The target is non-histone chromosomal protein 6, from fungi.

Target sequence: MPKEKVTRKTKRVERKKKDPNAPKRGLSAYMFFANDNREKVREENPGISFGQVGKMLGERWKALSDSERRPYEEKAATDKKRYEDEKASYNAAAEEDEESS

Starting minibinder sequence: GPSYNDVMGEEAARVFGRNPDLDEEAFDEILEVMLDVSEAAHSPREARRLLRRALRRYVRRWRRRNQ

This is the structural model for those sequences.
């Protein structure tokens, strides 16, 4: 009998547990680009591997002009501001919890 | 100098270019690793260093599972 496999990963980065109310990380411009374009790349290149999709997305990102990058940079900047605002609210709520107890 | 966005794109192209056999699950998991690194890093240079380490480690684990 093979060894029982423990599927529960020990957390590597373990500062705090995932609170569903904790603010979600801000996405980078590249991540917005990759999410928006991964299906297009697959449709344009039937049968390619997903590794090749990832390579093409990274290369396409590098080849974008400043104007082509701007919408994704704006999404990332907006998402960063959203994250900062949510983090401030989250920290204020945690401070209130500490006091009321 | 390079932004977080430039670093993310460069490191993604690098890991996927070196590993064309990665599947869709690996692609999604790599994006999650990159988010974790961006949350932990305090500069683009630190992000590049952390990304390279984390992505190399991820690929090594993935290859063991798929060999």

All structures and binding effects described here are inferred by computation, not observed in experiments.

Problem: What happens when the starting binder takes the change L31F, in helix 2?

Solution: Predicted binding is essentially unchanged. Binder Leu31 only grazes target Met31 and Asn35, whereas the larger phenylalanine rests against target Ala34, with no evident benefit. The starting binder remains the parent sequence, the best so far and the one on which the next design is built.

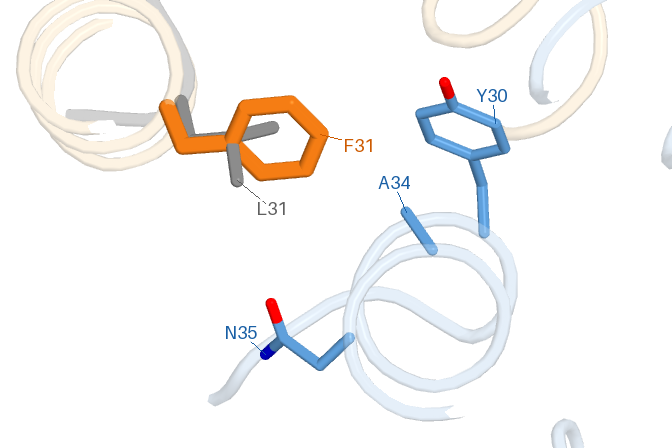
L31F beside target Tyr30, Ala34 and Asn35, with the old side chain gray, the new one orange and target residues blue. Dashes in these pictures mark polar contacts in a single prediction; the discussion ignores those that don't recur across predictions.

Problem: How does the binder fare with L22F, in the loop between helices 1 and 2?

Solution: This change is predicted to be harmless, but no better, and is not kept. Binder Leu22 shares a backbone hydrogen bond with target Gly51, while phenylalanine merely brushes target Phe50 and Gly51. That bond appears dispensable.

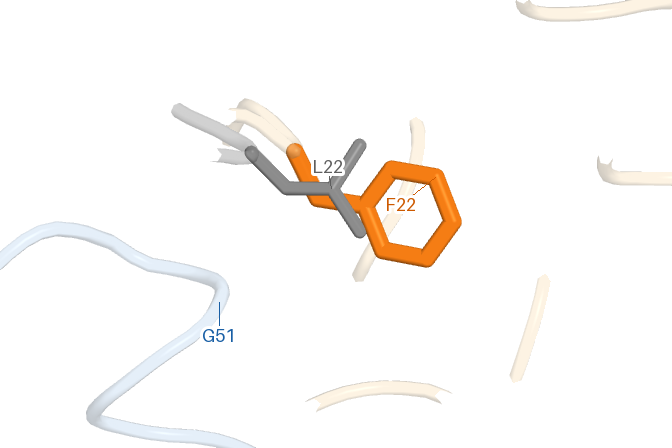
L22F next to target Gly51.

Problem: What does F27H do in the binder's second helix?

Solution: Predicted affinity is lower, so the parent sequence stands. Binder Phe27 lies against target Arg38, Gly54 and Leu57, and with histidine the complex cannot be modelled reliably. A polar ring probably suits this partly hydrophobic patch less well than a nonpolar side chain.

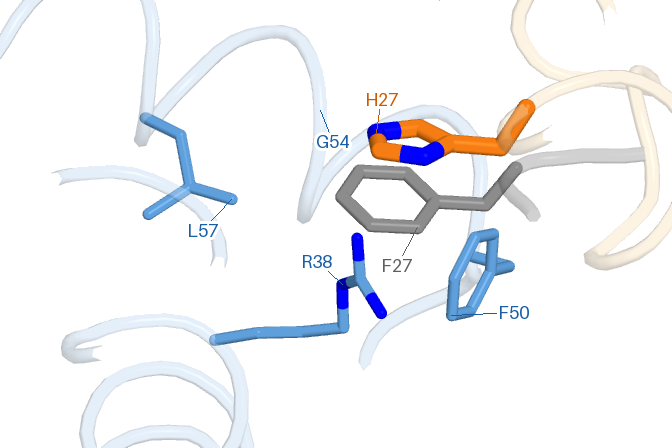
F27H among target Arg38, Phe50, Gly54 and Leu57.

Problem: Further along the same helix, what is the effect of D36T?

Solution: Predicted binding stays about the same, and the change is set aside. Binder Asp36 forms a salt bridge with target Arg25, while threonine finds no lasting partner. Binder Glu32 also pairs with that arginine in the parent sequence, which may make one bridge expendable.

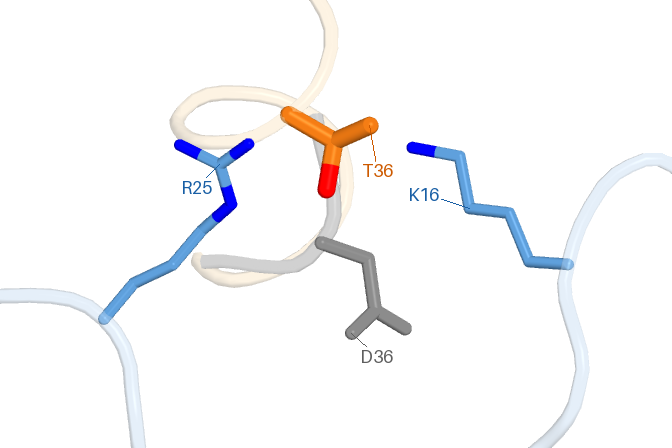
D36T with target Lys16 and Arg25.

Problem: What should we expect from F16D, in the binder's first helix?

Solution: It is predicted to impair binding severely and is dropped. The ring of binder Phe16 covers target Gly51, Gly54 and Lys55, but the aspartate design has no dependable placement. One possibility is that a carboxylate facing two glycines gives up water without gaining adequate partners, despite the nearby lysine.

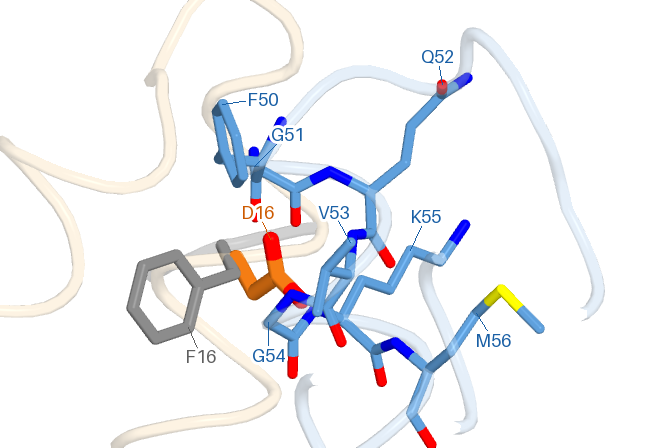
F16D laid onto the parent sequence's pose, with target residues Phe50 through Met56.

Problem: Suppose the binder takes A13K+D23N, one change in helix 1 and one in the loop. What follows?

Solution: Predicted binding is about unchanged, and neither change is kept. Binder Ala13 sits against target Gly58, whereas lysine reaches target Lys55 and Glu59. Binder residue 23 skims target Phe50 as either aspartate or asparagine. Elsewhere, binder Met8 gains contact with target Met31, and binder Leu22 loses its hydrogen bond to target Gly51. These shifts may cancel, or each may matter little.

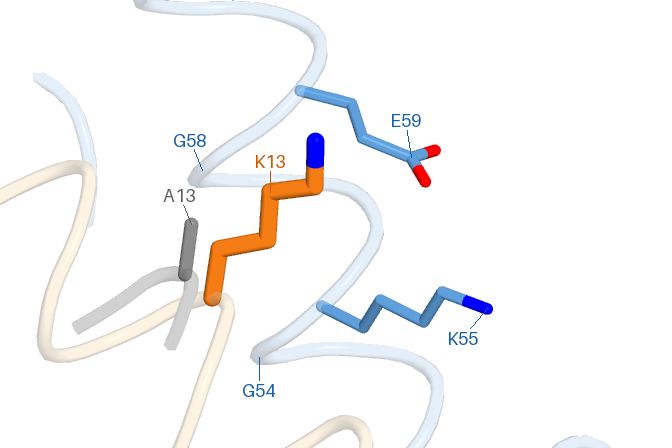
A13K near target Gly54, Lys55, Gly58 and Glu59.

Problem: And what of D23I, at that same loop position?

Solution: Predicted binding is much weaker, so binder Asp23 stays. The isoleucine design yields no trustworthy complex, and the aspartate's faint contact with target Phe50 does not explain why. Aspartate and asparagine can both cap the start of a helix, which isoleucine cannot, so the cause may lie in the binder's own shape where helix 2 begins.

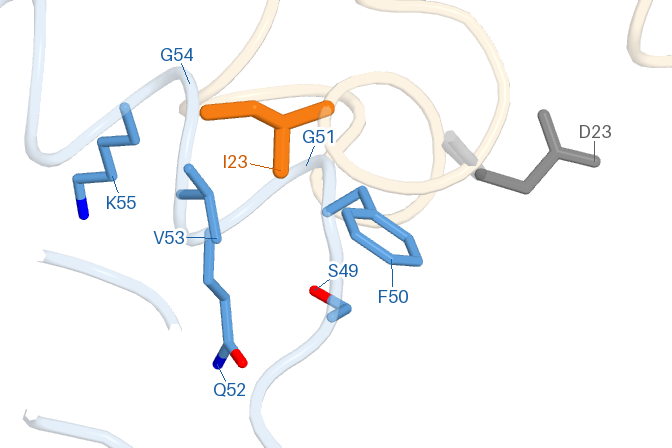
D23I laid onto the parent sequence's pose, with target residues Ser49 through Lys55.

Problem: What comes of shortening an acidic side chain in binder helix 2 with E39D?

Solution: Predicted affinity is much the same, and the parent sequence is retained. Binder Glu39 leans on target Arg25; aspartate keeps that contact and adds a salt bridge. With other acids already around this arginine, another pairing may have little to offer.

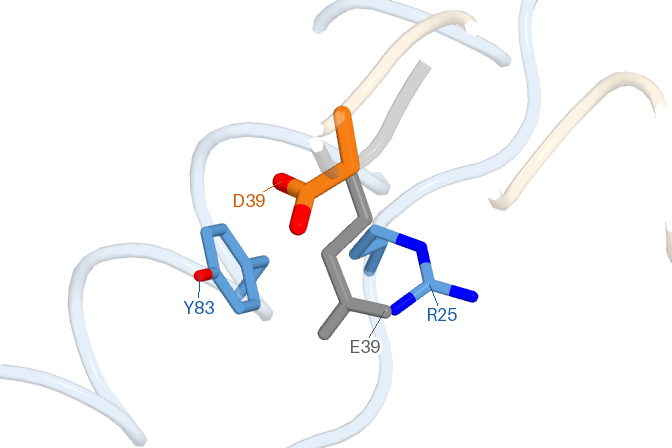
E39D with target Arg25 and Tyr83.

Problem: How does N5D, near the start of binder helix 1, affect the design?

Solution: Predicted affinity is much higher, and this design becomes the parent sequence. Binder Asn5 touches target Ser28 and Ala29 and hydrogen-bonds to the latter's backbone. Aspartate bonds to target Ser28 and to the backbones of both Ala29 and Tyr30, while nestling against Ala29, Tyr30 and Trp61. Its own backbone keeps a bond to target Trp61, and binder Met8 gains contact with target Ser28.

A target helix begins here, where backbone NH groups typically lack partners. A carboxylate can accept hydrogen bonds on both oxygens and complements the helix's partial positive charge, which probably explains the gain.

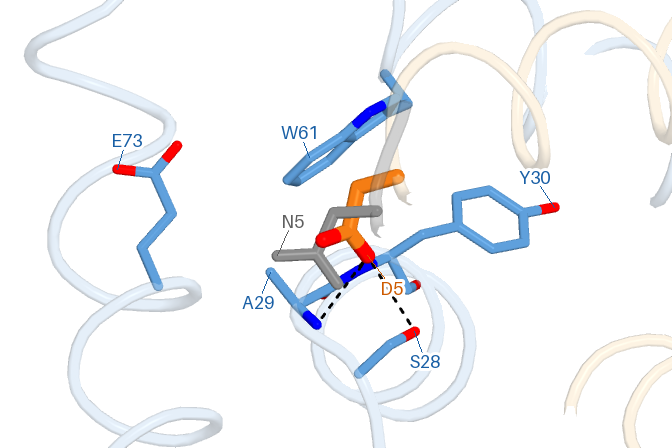
N5D among target Ser28, Ala29, Tyr30, Trp61 and Glu73.

Problem: With Asp5 in the binder, what happens when F16G removes a side chain from helix 1?

Solution: The change is predicted to be roughly harmless, though it is not adopted. Binder Phe16 spreads over target Gly51, Gly54 and Lys55, while glycine hardly reaches target Gly51 and Gln52. Binder Asp6 gains a hydrogen bond to target Trp61, and binder Leu35 slips off target Arg25. The ring seems optional here, suggesting that F16D suffers from what it introduces, although the two designs have different parent sequences.

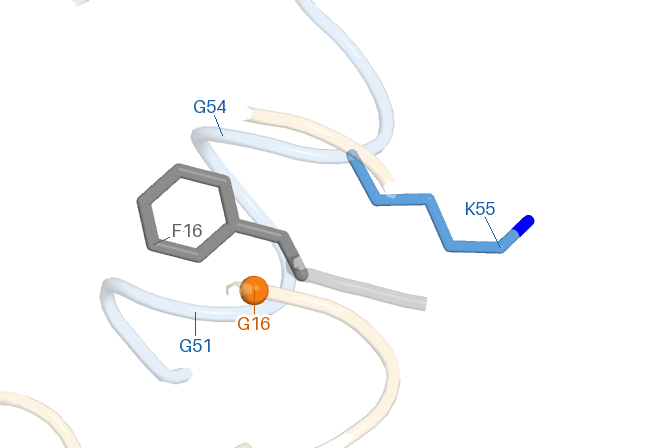
F16G facing target Gly51, Gly54 and Lys55.

Problem: One turn earlier in that helix, what does A12Q do?

Solution: It is predicted to improve binding and joins N5D in the parent sequence. Binder Ala12 simply rests on target Tyr30. Glutamine preserves that contact and hydrogen-bonds to both Tyr30 and the backbone of target Gly54, while binder Ala13 gains contact with target Lys55. The longer side chain, with its amide tip, seems able to link two target helices.

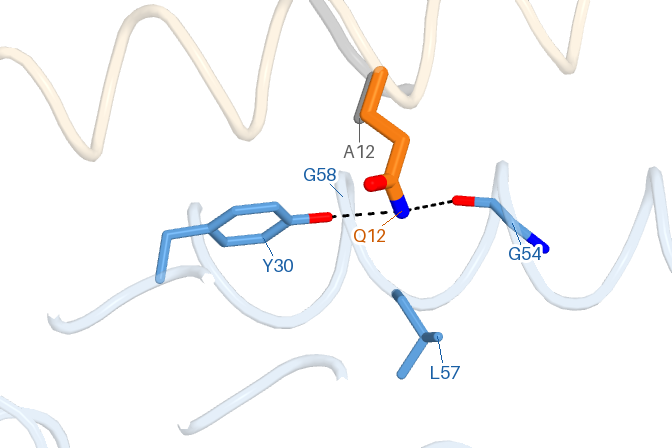
A12Q with target Tyr30, Gly54, Leu57 and Gly58.

Problem: What is the result of adding a methyl group to binder helix 1 with G17A?

Solution: Predicted binding is reduced, and glycine stays. Binder Gly17 scarcely meets target Lys55, whereas alanine presses against it. Meanwhile binder Glu24 comes close to target Glu39, another negative charge. The methyl may nudge the binder into a less favorable position, so an added contact need not be a gain.

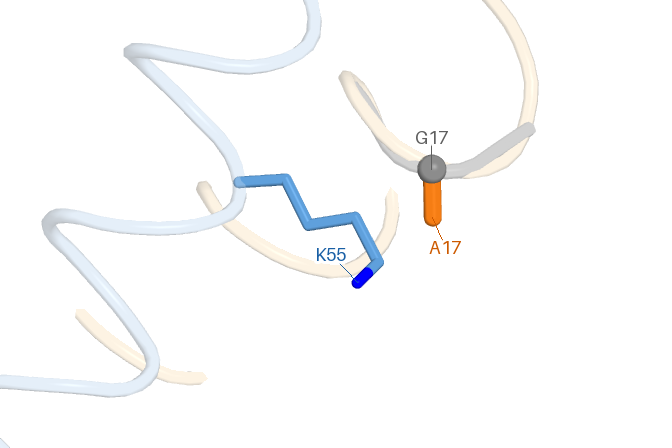
G17A beside target Lys55.

Problem: How does the binder respond to Q12E+D36G, in helices 1 and 2?

Solution: Predicted affinity is far lower, and both changes are discarded. In the parent sequence, binder Gln12 bonds to target Tyr30 and Gly54, and binder Asp36 pairs with target Arg25; the new design's placement is too uncertain to read. Glutamate cannot donate a hydrogen bond to a backbone carbonyl as glutamine can, and glycine may loosen helix 2. The tolerance of D36T argues against the salt bridge as the cause, but neither change is tested alone.

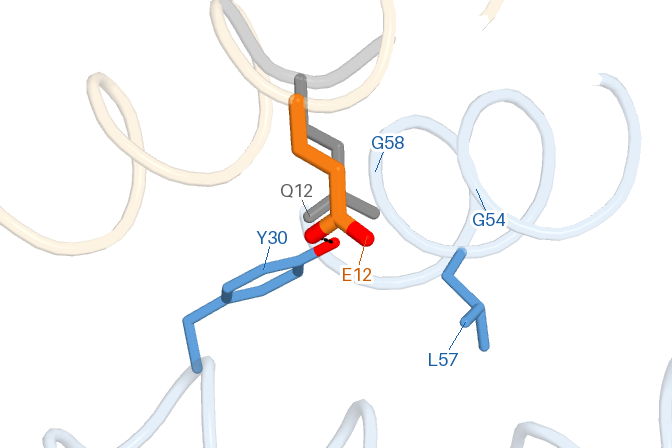
Q12E with target Tyr30, Gly54, Leu57 and Gly58.

Problem: D6E keeps the charge but lengthens a side chain in binder helix 1. What is its effect?

Solution: It is predicted to be harmful, so the parent sequence stands. Binder Asp6 makes a salt bridge with target Arg69, whereas glutamate loses it and only grazes target Trp61. This pairing apparently depends on side-chain length as well as charge.

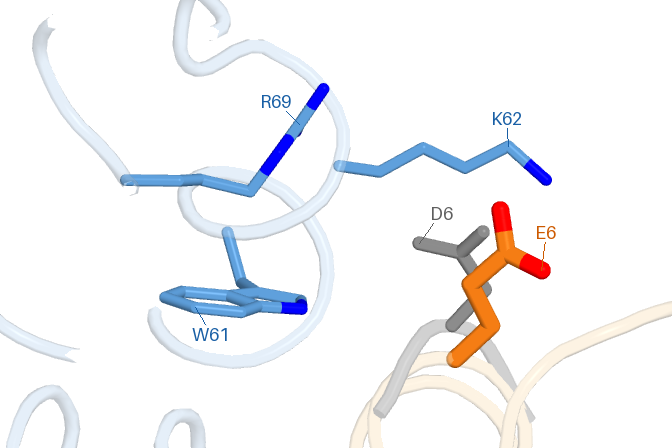
D6E near target Trp61, Lys62 and Arg69.

Problem: Where does D28A, in binder helix 2, leave the design?

Solution: Predicted binding is weaker, and the change is rejected. Binder Asp28 pairs with target Arg38, while alanine makes no persistent contact. The salt bridge from binder Glu24 to the same arginine also disappears, suggesting that the two acids hold it in place together.

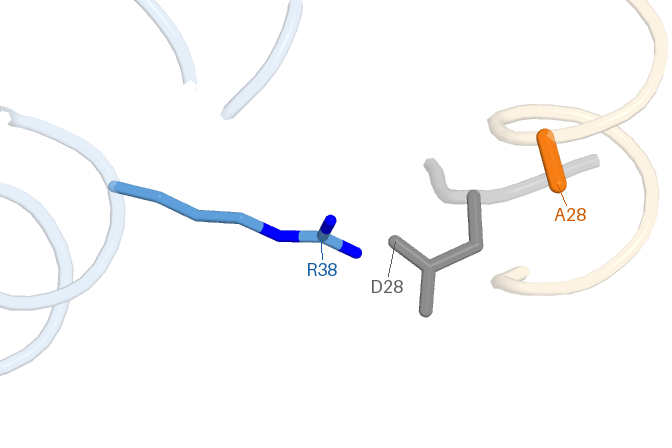
D28A opposite target Arg38.

Problem: What if two residues of binder helix 2 trade places, as in F27L+L31F?

Solution: Predicted binding is stronger, and both changes enter the parent sequence. Binder Phe27 contacts target Arg38, Phe50, Gly54 and Leu57, of which leucine keeps Arg38 and Phe50. Binder Leu31 only skims target Met31, Asn35 and Arg38, whereas phenylalanine settles onto target Met31 and Ala34. Binder Phe16 and Met34 also gain contact with target Phe50 and Met31, respectively, and the backbone of binder Glu32 bonds to target Arg25.

L31F alone makes no clear difference in the starting binder, so a smaller residue 27 may let the ring seat better. F27L is not tested alone, however, and the credit belongs to the pair.

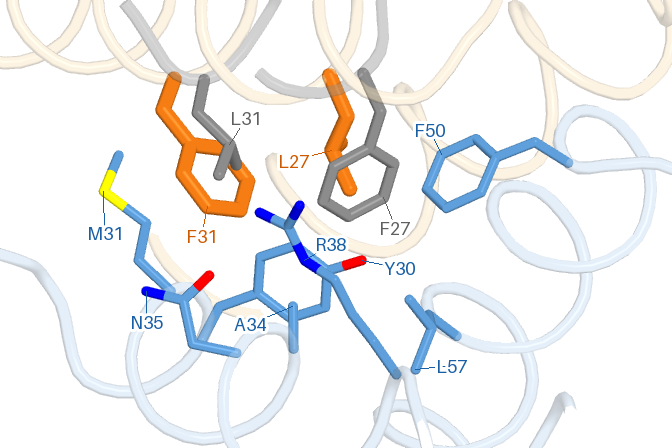
F27L+L31F among target Tyr30, Met31, Ala34, Asn35, Arg38, Phe50 and Leu57.

Problem: What happens with F16G+F31D, which replaces a ring in each of binder helices 1 and 2?

Solution: Predicted binding is greatly reduced, and neither change is kept. Glycine trades the spread of binder Phe16 over target Phe50, Gly51, Gly54 and Lys55 for light contact with Gly51 and Gln52. Binder Asp31 still touches target Met31 and pairs with target Arg38, but lacks the ring's contact with target Ala34. Binder Glu24 loses its bridge to target Arg38, binder Gln12 its bond to target Gly54, and binder Met8 its contact with target Met31.

Since F16G is tolerated in an earlier parent sequence, a charge on this hydrophobic patch is the likelier cause, though this design cannot separate the two.

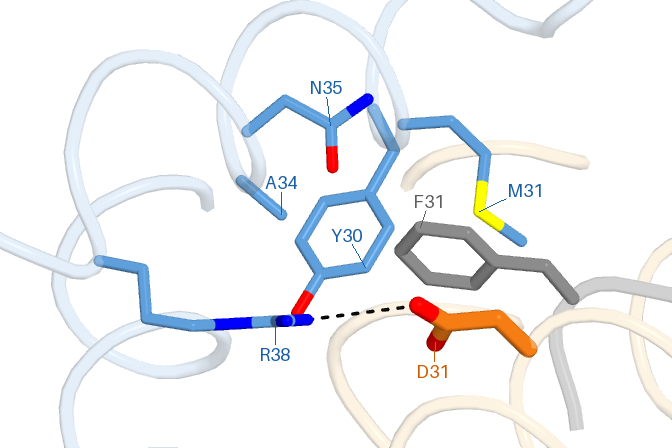
F31D with target Tyr30, Met31, Ala34, Asn35 and Arg38.

The best design overall carries N5D+A12Q+F27L+L31F. Its predicted binding is far stronger than the starting binder's, and its interface is modelled with confidence.

Final sequence: GPSYDDVMGEEQARVFGRNPDLDEEALDEIFEVMLDVSEAAHSPREARRLLRRALRRYVRRWRRRNQ

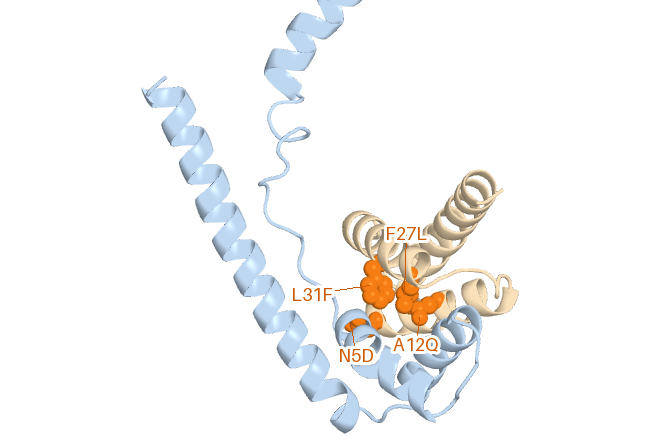
The whole final complex, with the target pale blue, the binder pale orange and the side chains that differ from the start as orange spheres.

What, then, does this target want? In binder helix 1, the predictions favor above all an aspartate at position 5, facing target Ser28, Ala29 and Tyr30. They also favor a short acid at 6 for target Arg69 and a glutamine at 12 to link target Tyr30 and Gly54. In binder helix 2, they favor leucine at 27 together with phenylalanine at 31, covering target Phe50, Met31 and Ala34, and an acid at 28 to join binder Glu24 at target Arg38. Individual salt bridges to target Arg25 seem to matter less, as does the ring at binder position 16.

The predictions argue against giving the binder glutamate at 6, aspartate at 16, alanine in place of Gly17, isoleucine in place of a small polar residue at 23, histidine at 27 or alanine at 28. Acids at binder positions 12 and 31 also look unfavorable, though each appears only alongside another change. Even on this basic target, negative charge seems to help only where a suitable partner lies within reach.